The target, Schistosoma cytochrome c oxidase subunit 6b: MVSYDEFKDKCRESMETGDFEWMEVVPYDSRFPNTNQTPKCVQNFVDFQRCKRVYGEEYKACNYFMRTAQLLCPSSWIEKWEKEVENNMFPYKI

The starting design, a 64-residue minibinder: SPFNEEEIFRIIIILLELYGVEPTIDEGLEIEDLIDELAEKRYSKKETIKRILKFVRKLYRRRQ

Predicted complex (target, then binder):
């Protein structure tokens, strides 16, 4: 299985050639966060929580932010932060 | 589609990143709707990707 960076590079090539036949499986591994993506990781988790506060727990569009956070963040960070939010210990303003 | 929701999302987000597009909250809803449609429908791989590209290019054009 290719890394997130390798998958991205192949997509970039395919955007130029029009050839996406190589894309058989898009495996998911939340343990492949890019360190250059850490600010985006945190921002998306925070945006998920803020979105739910503003629009309600059931607003479907908020899920986009959690999907993005799960892609960019280590799963252990997401697990920790969810517990911190539940216990009013989360350090970022929501 | 031969891709599940998670795989469809990963394709969408990578293509958005390559186009330099940061979706708005309203566009997040559009993304979630597209994921549901493509995961439910029985489109081929080629047609699924074509629809994702069309969507991503649409968002890109909104910023132009």

The site is mostly helical. The binder's first helix lies across a largely hydrophobic surface that includes target Y4, F7, M15, M23 and L71. Its second helix meets target K60, Y64 and R67, and its third reaches target F20, E21, M23 and E24.

All structures and outcomes here are computed, and none has been confirmed by experiment. Each round mutates the binder and is compared with the baseline, the best design so far.

Problem 1. In the first helix, binder R10 rests against target V26, Y28 and L71, and binder L18 against target C11, R12 and M15. What does R10->M/L18->Q do?

Solution. Predicted affinity falls sharply, and the starting design remains the baseline. The variant cannot be placed reliably on the target. Polar glutamine may suit leucine's greasy patch poorly, but its effect cannot be separated from the loss of arginine.

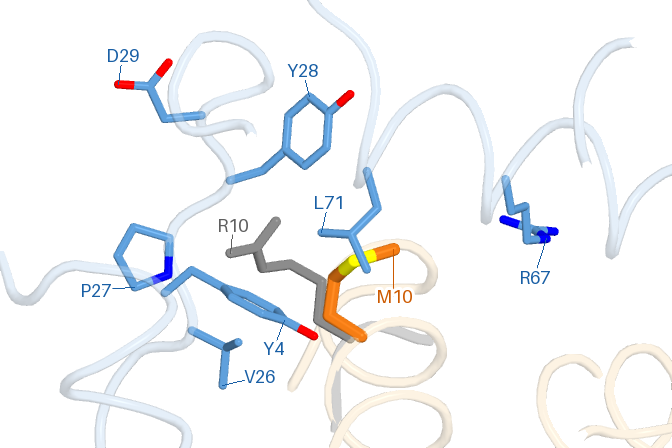
R10->M overlaid on the earlier pose near target V26, Y28 and L71, with the old side chain gray, the new one orange and target residues blue. Dashes in these pictures mark polar contacts in a single prediction; the text goes by what most predictions agree on, which may be fewer bonds.

Problem 2. Binder I13, in the first helix, only grazes target Y64 and L71. How does I13->H fare?

Solution. It is predicted to bind better and becomes the baseline. Histidine settles against target L71. Its flat, partly polar ring plausibly fits this spot better than branched isoleucine.

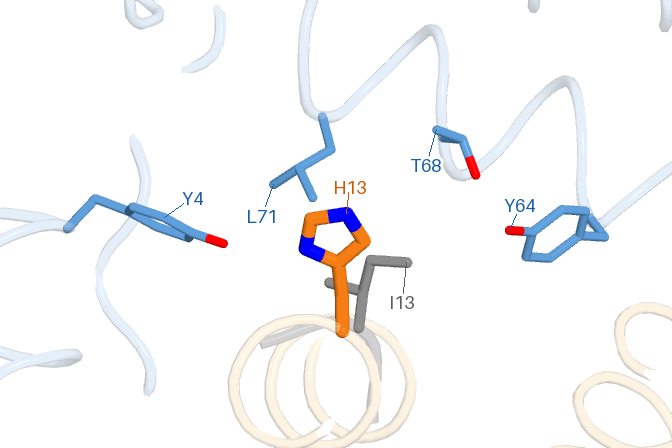
I13->H among target Y4, Y64, T68 and L71.

Problem 3. Binder I35, in the second helix, leans on target R67. What follows from I35->D?

Solution. Computed binding goes down steeply, so isoleucine stays. No dependable bound arrangement emerges. An acid beside arginine can look attractive, but binder E5 and E32 already pair with target R67 in the starting design. Aspartate probably crowds these charges while removing nonpolar cover from the arginine's long side chain.

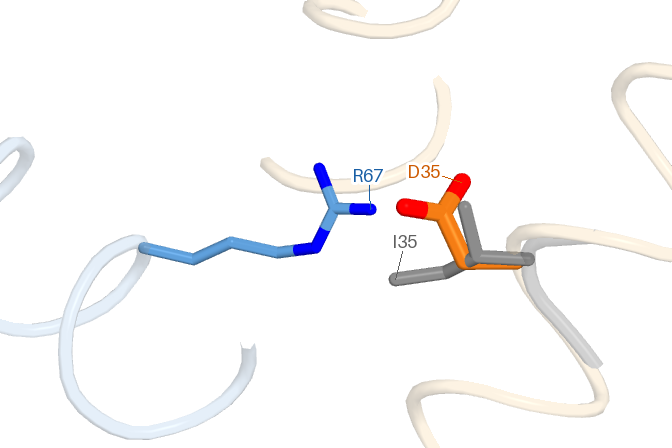
I35->D superimposed on the earlier pose beside target R67.

Problem 4. In the first helix, binder E6 has no consistent partner, while binder E17 forms a salt bridge with target K8. What is the effect of E6->I/E17->D?

Solution. The pair is predicted to be very harmful and is dropped. The binder's position becomes uncertain. Aspartate keeps the charge but is one carbon shorter, so it may struggle to reach the lysine. The new isoleucine could also contribute.

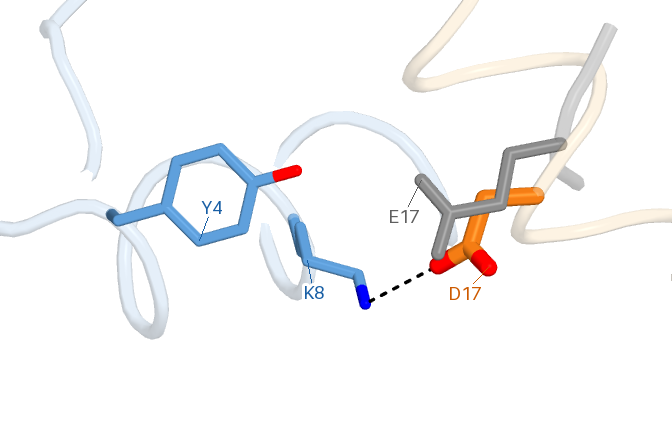
E17->D with target Y4 and K8.

Problem 5. Binder I14, in the first helix, touches target Y4, F7 and K8. What happens with I14->A?

Solution. The modelled interface improves, and alanine is carried forward. It still touches target Y4 and F7, and its backbone hydrogen-bonds to that tyrosine. Binder R10 gains both rings as partners, while binder E7 and I11 lose target V26. A smaller side chain seems to let the helix reseat against the aromatic patch.

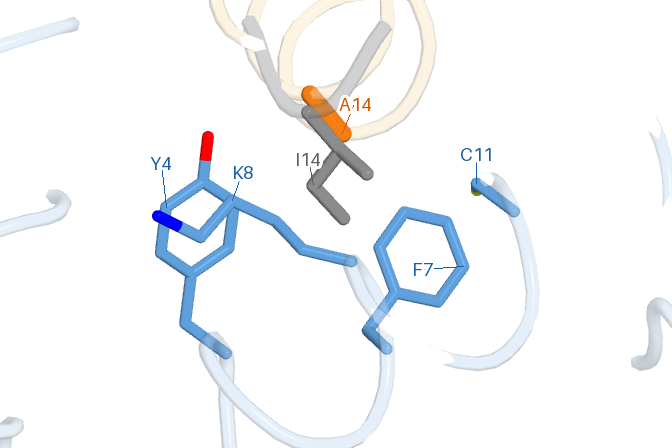
I14->A facing target Y4, F7, K8 and C11.

Problem 6. Binder G28, in the second helix, makes scant contact with target A61 and Y64. How does G28->M compare?

Solution. Predicted affinity rises, giving a new baseline. Methionine lies against target A61, Y64 and F65, and binder I25 shifts from target F65 toward Y59 and A61. The likely gain comes from covering hydrophobic surface that glycine leaves open. Replacing glycine may also steady the helix.

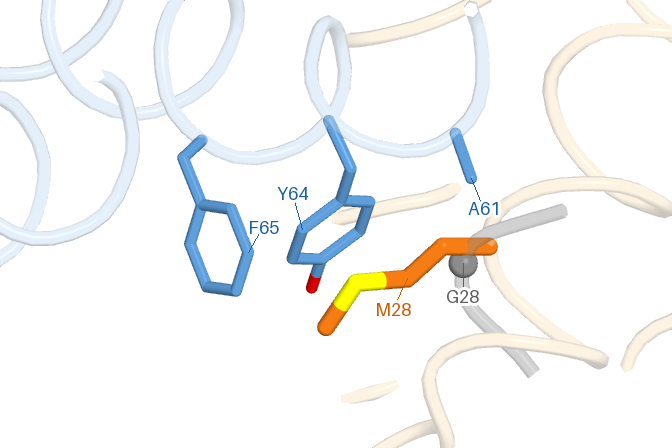
G28->M beside target A61, Y64 and F65.

Problem 7. Binder M28 covers target A61, Y64 and F65, and binder I31, a turn along, also touches that tyrosine. What does M28->Y/I31->Y do?

Solution. The variant is predicted to bind far worse, and the baseline holds. Binder Y28 keeps methionine's partners, and binder Y31 reaches target R67 as well as Y64, so these contacts do not explain the loss. The rigid rings may be too bulky to sit comfortably, though neither is tested alone.

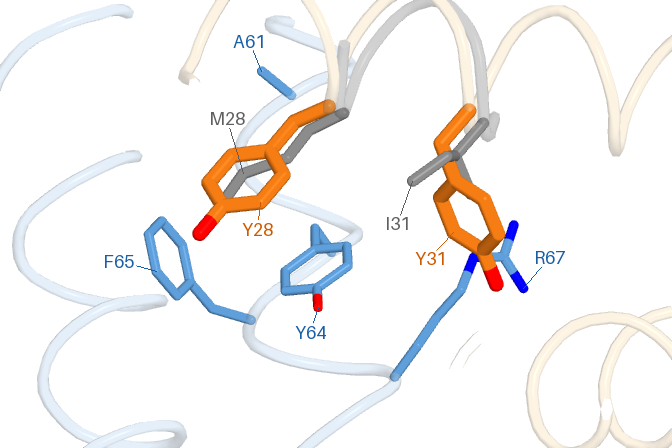
M28->Y/I31->Y with target A61, Y64, F65 and R67.

Problem 8. In the first helix, binder E7 has no lasting contact, and binder I11 sits against target F7 and M23. What comes of E7->Q/I11->V?

Solution. The pair is predicted to be harmless but brings no clear gain, so it is not kept. Glutamine likewise finds no regular partner, and valine retains target F7 and M23. A slightly smaller hydrophobic residue apparently does the same job.

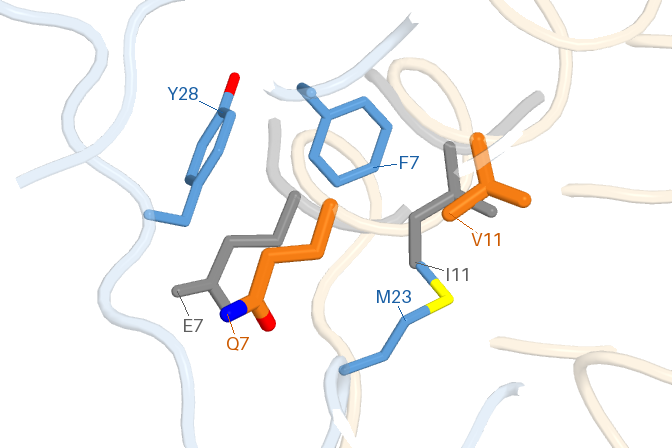
E7->Q/I11->V near target F7, M23 and Y28.

Problem 9. Binder R10 lies along target Y4, F7, Y28 and L71, and binder I25, in the second helix, meets target Y55, Y59 and A61. How does R10->L/I25->M fare?

Solution. Computed binding is about level, and the baseline is unchanged. Leucine keeps target Y4, F7 and L71, while methionine trades target A61 for F65. Unless the mutations offset each other, much of arginine's contribution here may come from its hydrocarbon stem. That casts some suspicion on L18->Q in round 1.

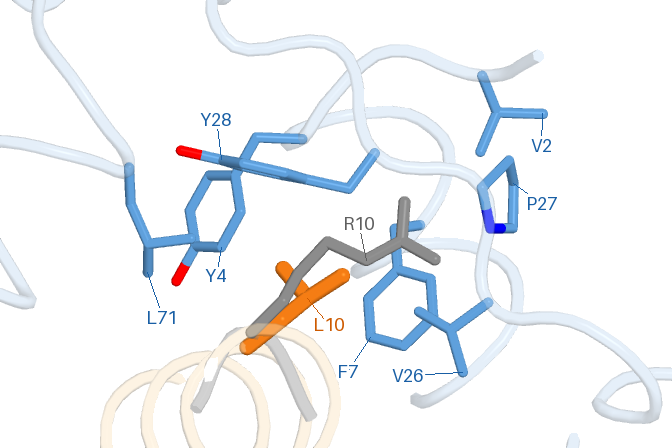
R10->L amid target Y4, F7, Y28 and L71.

Problem 10. Binder M28 contacts target A61, Y64 and F65, and binder K45, in the third helix, rests on target E24. What results from M28->Q/K45->A?

Solution. The modelled interface deteriorates severely, and both mutations are discarded. No trustworthy pose is available to inspect. Glutamine is close to methionine in size but would put an amide on a nonpolar patch, and alanine removes a positive charge beside an acidic one. Either could be responsible.

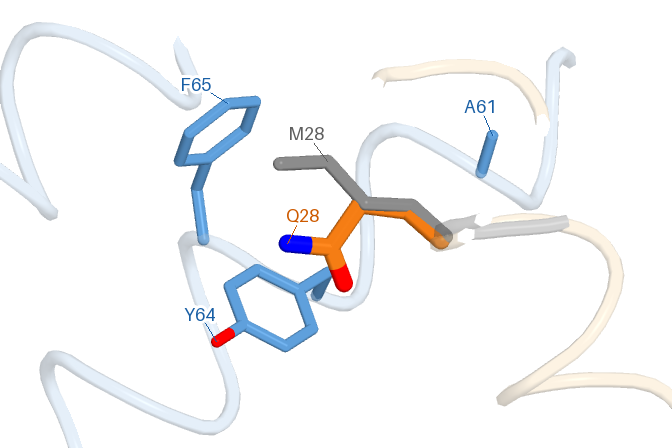
M28->Q placed on the earlier pose by target A61, Y64 and F65.

Problem 11. Binder K46, in the third helix, forms a salt bridge with target E21. What does K46->S change?

Solution. Predicted affinity hardly moves, and the baseline keeps lysine. Serine makes no persistent contact with the target. The bridge is probably worth little, as is common when water competes for surface charges.

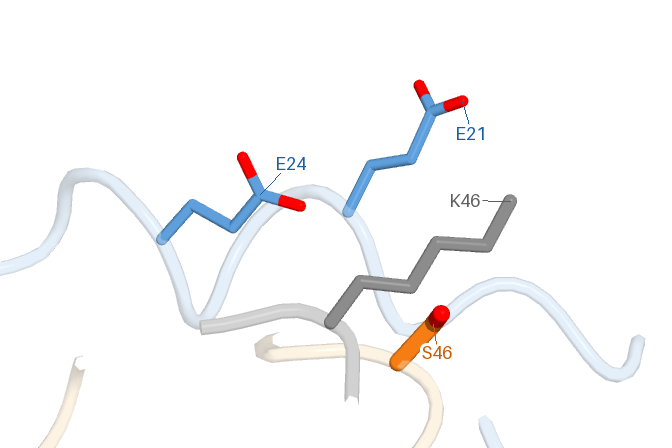
K46->S opposite target E21 and E24.

Problem 12. Binder A14 nestles against target Y4 and F7, with a backbone hydrogen bond to the tyrosine. Binder L29, in the second helix, touches target K60 and A61. What happens with A14->T/L29->Y?

Solution. Computed binding drops a long way, and the baseline stands. Threonine hydrogen-bonds to target Y4 and touches F7, K8 and C11, while the new tyrosine meets target P39 instead of leucine's partners. Binder R10 and I11 both lose target F7. This suggests a displaced binder, which extra bulk at either position could cause.

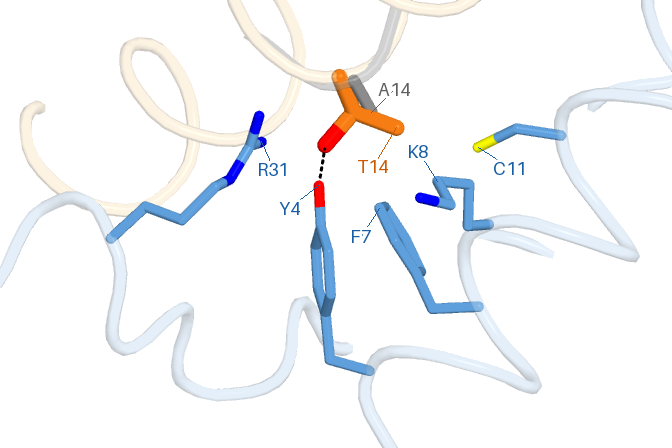
A14->T near target Y4, F7, K8 and C11, with the old binder overlaid on the new pose.

Problem 13. Binder E6 now hydrogen-bonds to target S30, and binder M28 spans target A61, Y64 and F65. What is the effect of E6->K/M28->V?

Solution. Together they are predicted to be helpful, and both enter the baseline. Lysine lies against target Y28, valine keeps target A61 and Y64 without reaching F65, and binder R10 gains a hydrogen bond to the backbone of target P27. A better fit along that target loop may explain the gain, but neither mutation can be credited alone.

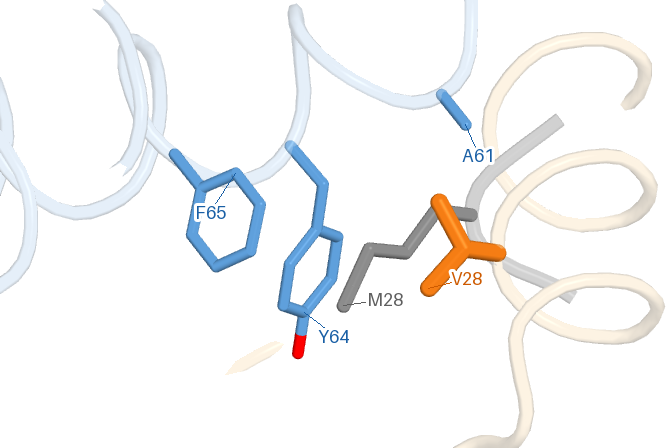
M28->V next to target A61, Y64 and F65.

Problem 14. Binder F3, in the opening loop, touches target M23 and E24, while binder V28 touches target A61 and Y64. How does F3->P/V28->M compare?

Solution. It is predicted to bind worse and is set aside. Methionine regains target F65, but proline has no stable partner, and binder K6, E7 and R10 lose contacts with target P27 or Y28. Since methionine serves well in round 6, losing phenylalanine is a plausible cause, although valine may simply suit this baseline better.

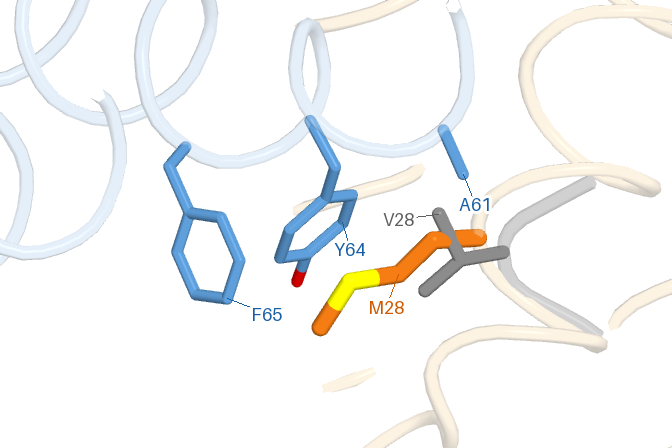
V28->M alongside target A61, Y64 and F65.

Problem 15. Binder I49, in the third helix, presses on target F20 and M23. What does I49->A do?

Solution. Predicted affinity falls, so isoleucine is retained. Alanine has the same partners, but a methyl group presumably buries less of their surface. Elsewhere, binder F3 loses target E24 and binder K6 loses target Y28, hinting at a wider shift.

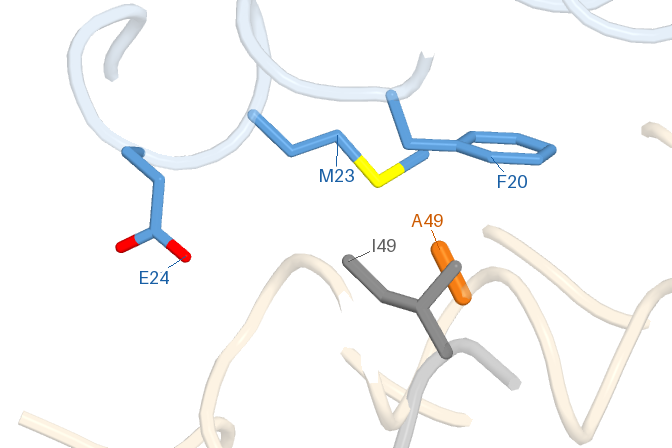
I49->A with target F20, M23 and E24.

Problem 16. Binder R10 contacts target Y4, F7, Y28 and L71 and hydrogen-bonds to the backbone of target V26 and P27. Binder I11 meets target F7 and M23. What follows from R10->W/I11->M?

Solution. The modelled interface deteriorates greatly, and the baseline is kept. Tryptophan preserves the packing partners and adds target S3 but lacks the backbone hydrogen bonds, while methionine keeps isoleucine's partners. Leucine is tolerated at position 10 in round 9 without such bonds, so tryptophan's bulk or the change at position 11 may matter as much as their loss.

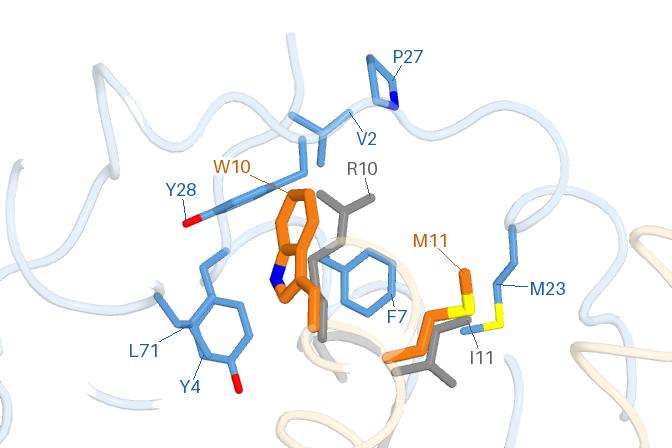
R10->W/I11->M among target Y4, F7, M23, P27, Y28 and L71.

The best design overall comes from round 13. It carries E6->K/I13->H/I14->A/G28->V and is predicted to bind far better than the start, with a confidently modelled interface.

Its sequence: SPFNEKEIFRIIHALLELYGVEPTIDEVLEIEDLIDELAEKRYSKKETIKRILKFVRKLYRRRQ

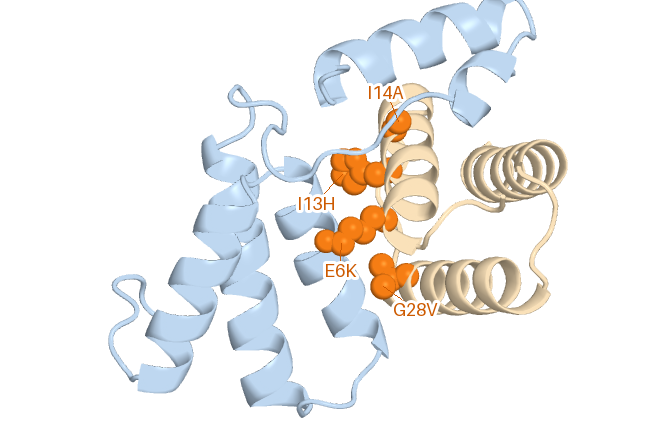
The final complex, with the target pale blue, the binder pale orange and side chains that differ from the start as orange spheres.

Against this target, the predictions favor a first helix seated close to target Y4 and F7. That means a small residue at binder position 14 and histidine at 13, which in the final model hydrogen-bonds to target Y4 and touches L71. Arginine at binder position 10 offers both packing and hydrogen bonds to the target loop, although leucine appears tolerable. A modest hydrophobic residue suits position 11, and binder F3, F9 and L18 extend the nonpolar contact.

On the second helix, the predictions favor valine or methionine at position 28, against target A61 and Y64, and isoleucine at 35, against target R67. Binder E5, E32, D33 and D36 supply salt bridges to target R67 or K60, though their worth is untested. On the third helix, position 49 does better with a full hydrophobic side chain over target F20 and M23, whereas the charge at 46 seems dispensable.

The clearest things to avoid are aspartate at binder position 35 and alanine at 49. Paired mutations also argue, less firmly, against large aromatic rings at 10, 28, 29 and 31, glutamine at 18 or 28, threonine at 14, proline at 3 and a shorter acid at 17.